The target is a nucleotidyltransferase domain protein from an unclassified Veillonella, and the sequence shown may be one domain of it.

Target sequence: MKTLDEIRNLIAPVLELYHVKSAYLFGSYARGEATETSDVDLFVVFDNDSISLFEVGGLLETLKEVLQMDVDLLTDGNKLTKRFQENLYRDMIHIYGDIYGEQRYIS

The site is a mostly helical surface that mixes nonpolar side chains with glutamates. Facing it is a minibinder of 70 residues in three helices.

Starting design: QSLEEMFEAMLKEASGDGKKIIERLRDLFIKQIERIEEFVESGLISEEKGEKYIRRLEKAVLILEKLLQQ

Predicted structure:
Amino acid sequence: MKTLDEIRNLIAPVLELYHVKSAYLFGSYARGEATETSDVDLFVVFDNDSISLFEVGGLLETLKEVLQMDVDLLTDGNKLTKRFQENLYRDMIHIYGDIYGEQRYIS
Amino acid sequence: QSLEEMFEAMLKEASGDGKKIIERLRDLFIKQIERIEEFVESGLISEEKGEKYIRRLEKAVLILEKLLQQ
């Protein structure tokens, strides 16, 4: 199990390399309920809506490598149920990038 | 904070493990470059997109190799 600061430091250069605008933890790590077997649940927002599935796959592969953990990667292009969106916004913790963009789009 | 500074922080954060992480990441990026080249050759990815992805990864590989020389 890793601390939030360890996760931030390991993933920051990867997120920068793939031009991620902002990123958030959700799930068990965000709720403080993570265990040794928990995956890392990440919600990422890209600078650009034309990010390819190939680039998302490369990002996921690289995140798994630097963390040496299972990663569940959610992007702003995913369709989400209302219930899932509510849980996501309630629990998510900002970990990378532009906080201004988050406030602007959420509020 | 530049990409190089972020990788430097990664190296320092993991004390004895940081260099191992950087080595694995460099090796992964080299394999990703090879895979992109194969996809371009087979027509799965355009030459223009493949060149863009490869340039990004090559810059990262150079940074990582520099850090491993420290």

Binder helix 1 lies along the target from N9 to L17. Helix 2 crosses target E61, T62, E65 and V66 and reaches F54, while helix 3 meets target L17, S52, F54 and E55. All structures and outcomes here are computed, and none has been confirmed by experiment. Each round makes one change to the running best, which is initially the starting design.

Round 1. What does E to V at position 13, in binder helix 1, do?

Result: Predicted binding is essentially unchanged, and the running best keeps E13. The glutamate rests against target N9 and hydrogen bonds to it. Valine cannot form that bond but touches both N9 and E6 of the target, so the loss and gain may offset each other.

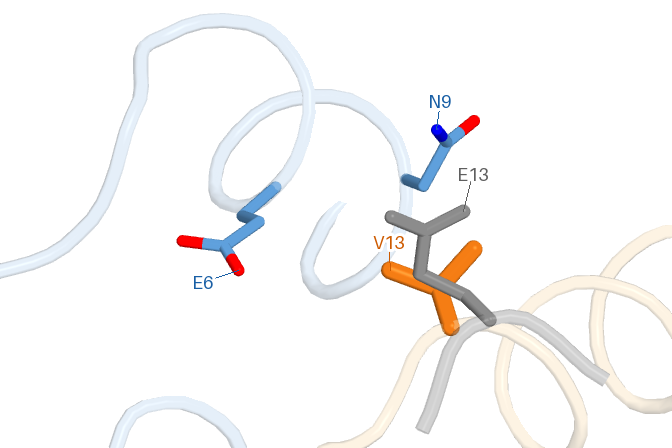
E to V at position 13, with the old side chain in gray, the new one in orange and target E6 and N9 in blue. Here and below, any dashes link polar atoms that lie close in one sampled model; the description keeps to bonds found in a majority of the models.

Round 2. How does M to L at position 6, also in helix 1, fare?

Result: Predicted binding is stronger, and L6 joins the running best. Both side chains sit against target A12, P13 and E16, so the contacts alone do not explain the gain, which comes even as binder E13 nears the like charge of target E6. The less flexible leucine may settle onto this patch at a lower cost.

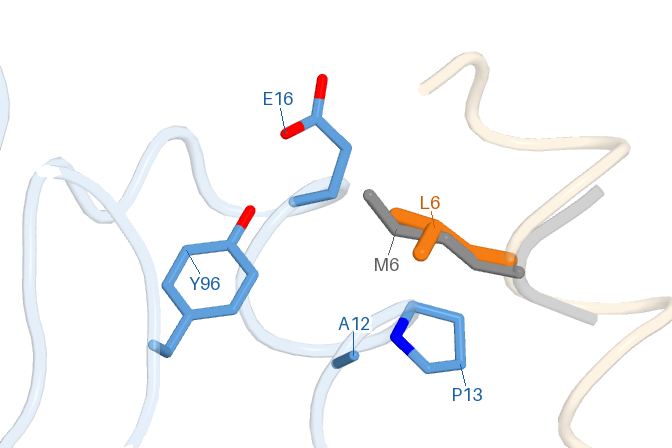
M to L at position 6, with target A12, P13, E16 and Y96.

Round 3. Next door, what follows from F to M at position 7?

Result: The variant is predicted to bind far worse. Methionine still meets target P13, as phenylalanine does. Elsewhere, binder R24 loses target Q68 and binder I45 loses target F54, although contacts with target G58 and H19 appear. Aromatic rings often stack well against proline, which a flexible chain may fail to imitate.

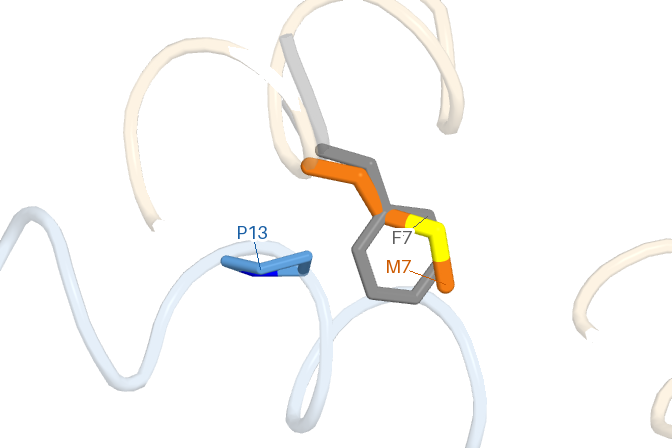
F to M at position 7, beside target P13.

Round 4. What about L to E at position 3, near the start of helix 1?

Result: Predicted binding is much weaker. Leucine nestles against target P13, E16 and L17, whereas glutamate only grazes the latter two. Farther off, binder I36 and Y53 lose contact with target F54. A likely cause is that glutamate gives up nonpolar packing while bringing a negative charge near target E16.

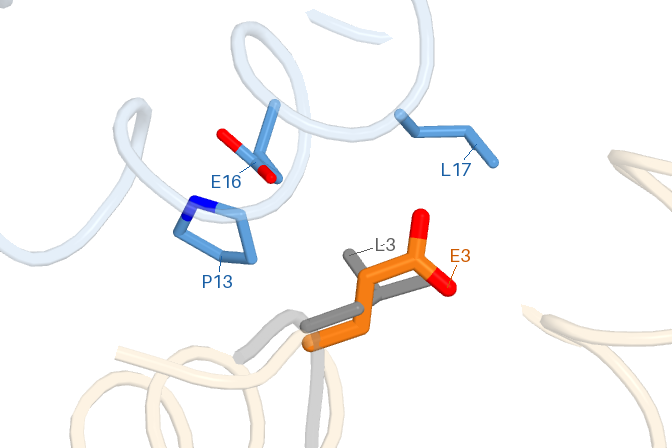
L to E at position 3, with target P13, E16 and L17.

Round 5. How does the design respond to F to I at position 7?

Result: Predicted binding is greatly reduced. Isoleucine hardly reaches target P13, and binder Y53 loses its hydrogen bond to target S52. Being nonpolar appears insufficient here without the shape of the ring.

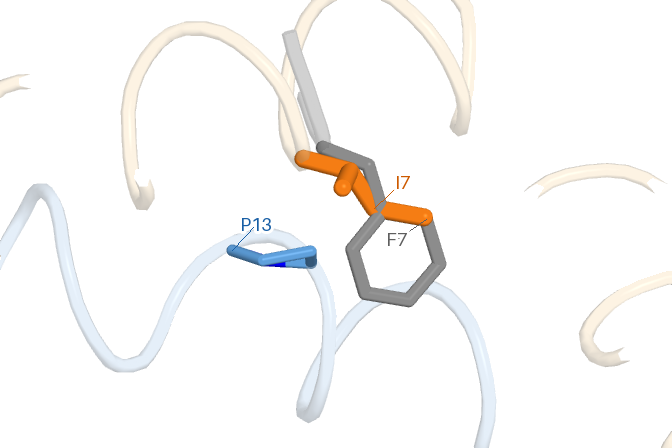
F to I at position 7, beside target P13.

Round 6. What happens with L to I at position 6?

Result: This variant is predicted to bind much worse. Isoleucine keeps target P13 but loses A12 and E16, and the binder's hydrogen bonds to target N9 and E61 disappear. Since the two side chains are isomers, shape is the likely issue: isoleucine branches closer to the backbone.

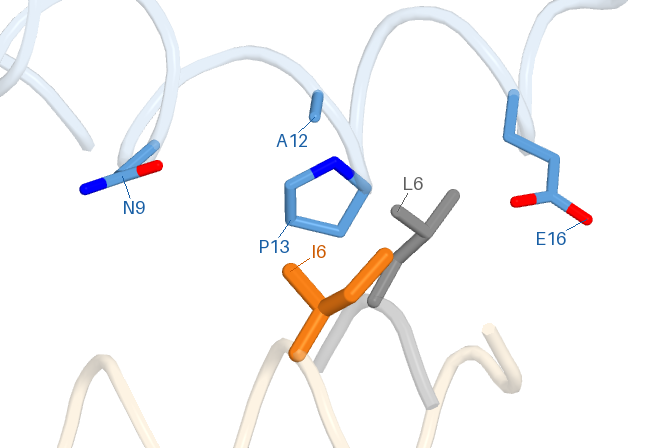
L to I at position 6, with target N9, A12, P13 and E16.

Round 7. What comes of F to G at position 7?

Result: Predicted binding is weaker. With no side chain, glycine loses target P13 and finds no lasting partner, and binder L3 also comes away from target P13, E16 and L17. Contacts form elsewhere, including binder L6 with target L10, but they do not clearly explain why glycine costs less than methionine or isoleucine.

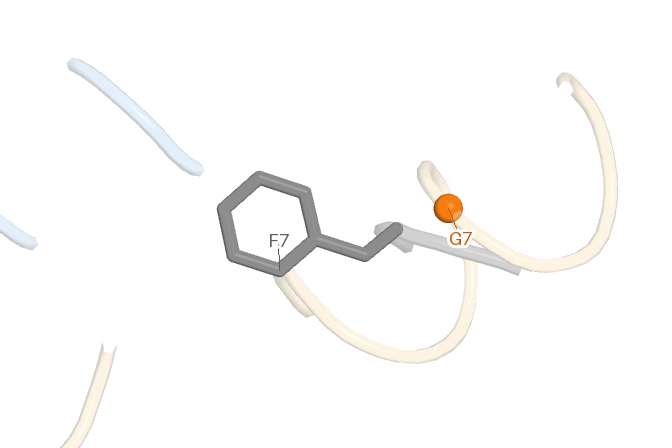
F to G at position 7, with the old binder overlaid on the new pose and no target residue near enough to draw.

Round 8. And F to P at position 7?

Result: Predicted binding is far weaker. The binder cannot be placed reliably on the target, so there are no new contacts to compare with the ring's contact with target P13. Proline lacks the backbone NH that a helix uses for hydrogen bonding, and it may distort helix 1.

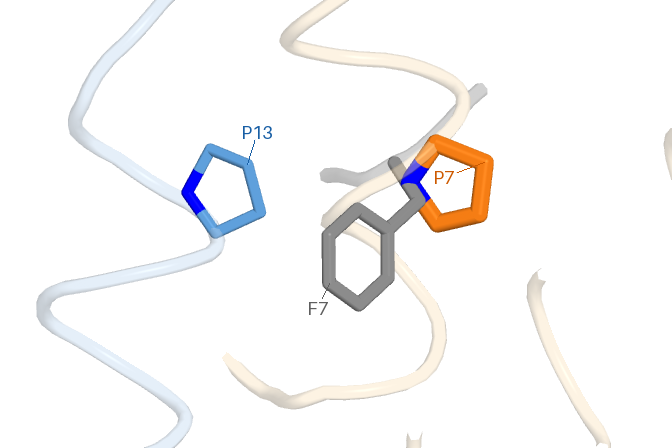
F to P at position 7, with the variant overlaid on the earlier design's pose beside target P13.

Round 9. In helix 2, what is the effect of R to Q at position 24?

Result: Predicted binding is reduced. Arginine lies against target E65 and Q68 and forms a salt bridge with E65. The shorter, neutral glutamine only brushes both, suggesting that reach, charge or both matter.

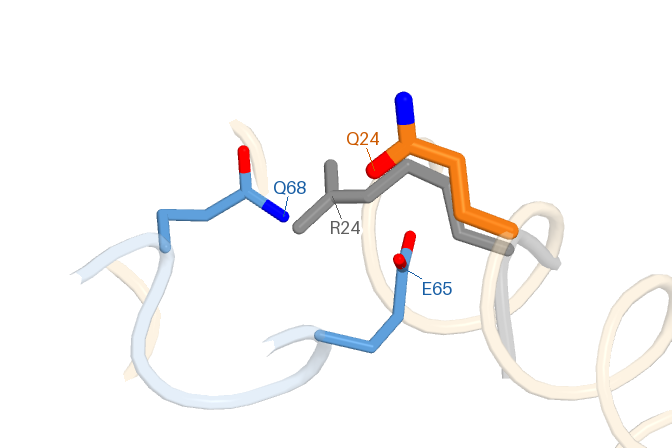
R to Q at position 24, with target E65 and Q68.

Round 10. How does F to L at position 7 turn out?

Result: The design is predicted to bind worse, so F7 stays. Leucine preserves the contact with target P13, and the contacts therefore offer no explanation. The outcome does fit a preference for a flat aromatic face against that proline.

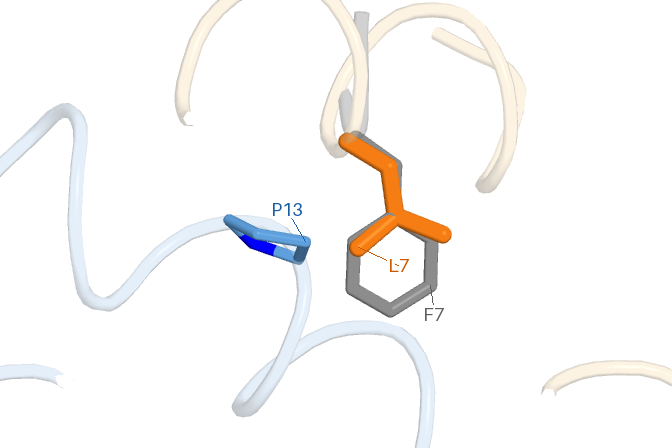
F to L at position 7, beside target P13.

Round 11. What does R to H at position 24 bring?

Result: Predicted binding is weaker. Histidine makes only glancing contact with target E65, and both the salt bridge and the contact with target Q68 are gone. Shorter than arginine and mostly uncharged at neutral pH, it probably shares glutamine's limitations.

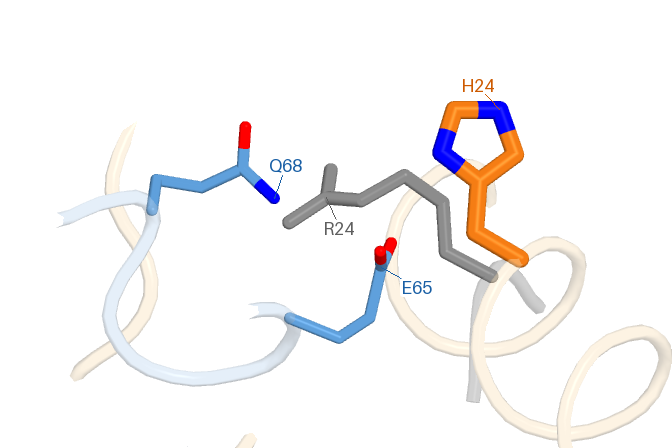
R to H at position 24, with target E65 and Q68.

Round 12. Farther along helix 2, what about F to K at position 39?

Result: Predicted binding is improved, and the running best now carries K39 along with L6. Lysine lies against target F54, as phenylalanine does, so the contacts leave the gain unexplained. Perhaps its hydrocarbon stem supplies enough packing while its charged tip suits the solvent and the generally acidic site, though no new salt bridge appears.

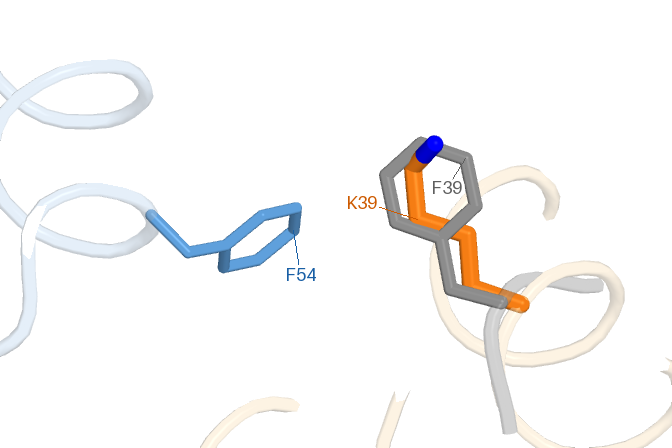
F to K at position 39, beside target F54.

Round 13. In helix 3, how does Y to H at position 53 fare?

Result: Predicted binding is reduced. Tyrosine hydrogen bonds to target S52 and rests on F54 and E55. Histidine keeps target E55 and picks up Y18 but loses S52 and F54, presumably because the smaller side chain cannot span the same distance.

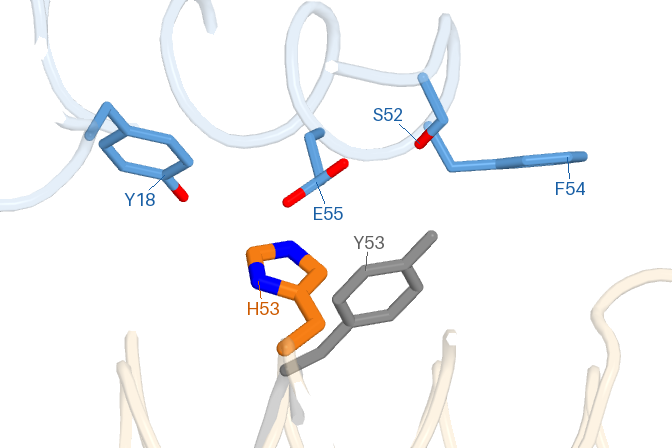
Y to H at position 53, with target Y18, S52, F54 and E55.

Round 14. What follows from K to Q at position 49, in the same helix?

Result: Predicted binding is about the same, and K49 stays. Neither side chain holds a consistent contact with the target, which probably accounts for the indifference.

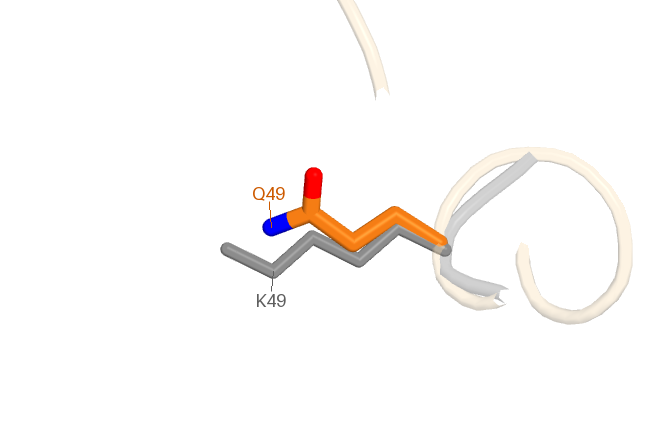
K to Q at position 49, with no target residue near enough to draw.

Round 15. Back in helix 2, what happens with L to E at position 25?

Result: The variant is predicted to bind far worse. Leucine sits against target V66, while the glutamate variant has no dependable placement from which to read contacts. Putting a charge into this nonpolar junction could disrupt the interface, the binder's own packing or both.

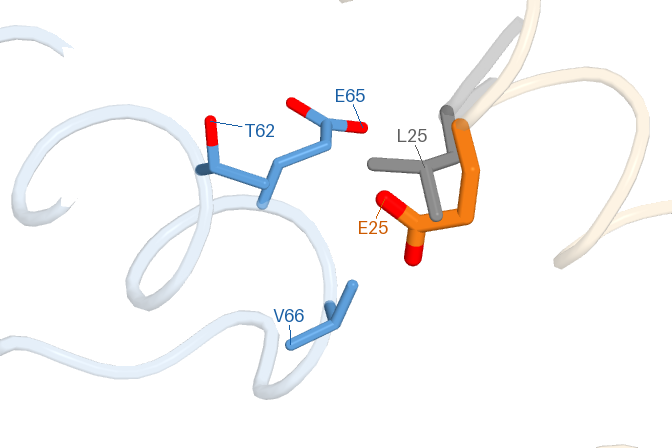
L to E at position 25, with the variant overlaid on the earlier design's pose near target T62, E65 and V66.

Round 16. What is the effect of L to S at position 6?

Result: Predicted binding is weaker, so L6 stays. Serine still touches target P13 but gives up packing against A12 and E16. Both it and the backbone of binder L3 form hydrogen bonds to target E16, which may explain why the loss is smaller than with isoleucine.

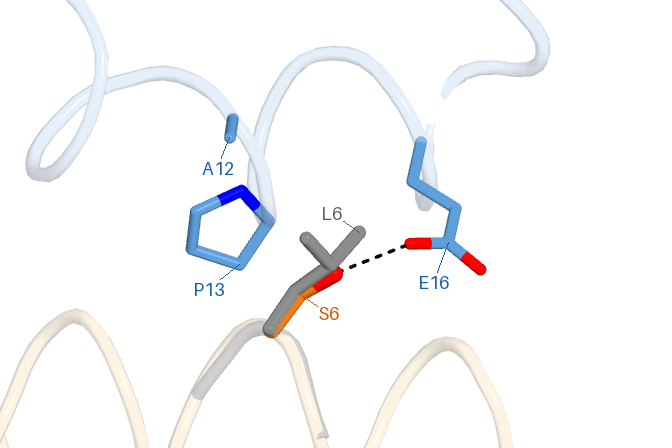
L to S at position 6, with target A12, P13 and E16.

The overall best is the design from round 12, which combines M to L at position 6 with F to K at position 39. It is predicted to bind far better than the starting design, and its interface is modelled with confidence.

Final design: QSLEELFEAMLKEASGDGKKIIERLRDLFIKQIERIEEKVESGLISEEKGEKYIRRLEKAVLILEKLLQQ

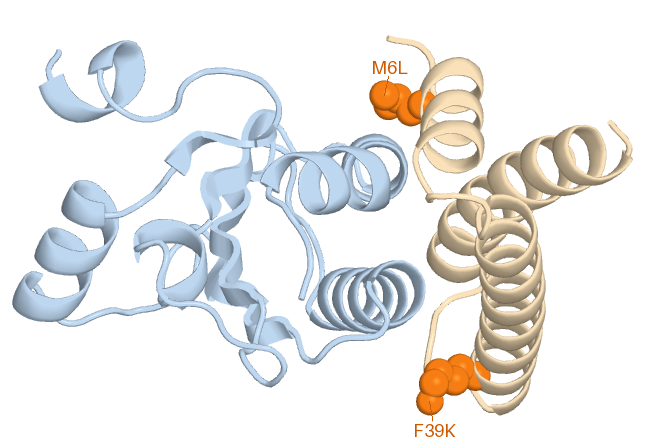
The final complex, with the target in pale blue, the binder in pale orange and the changed side chains, L6 and K39, as orange spheres.

What, then, does this target want from a binder? Around target P13, the predictions favor nonpolar side chains of particular shapes: leucine at binder positions 3 and 6 and phenylalanine at 7. In helix 2 they favor a long, positive arginine at 24 to pair with target E65, and leucine at 25 against target V66. Near target F54 they prefer lysine to phenylalanine at 39, and tyrosine, which also reaches target S52, to histidine at 53. Binder M10, L28, F29, I36, I45 and A60 add packing, Q32 adds hydrogen bonds, and R35 and R56 add salt bridges, but no round tests them.

The predictions tolerate valine at binder position 13 and glutamine at 49, with no clear gain. They argue against glutamate at the nonpolar positions 3 and 25, isoleucine or serine at 6, shorter neutral side chains at 24, and every nonaromatic replacement tried at 7.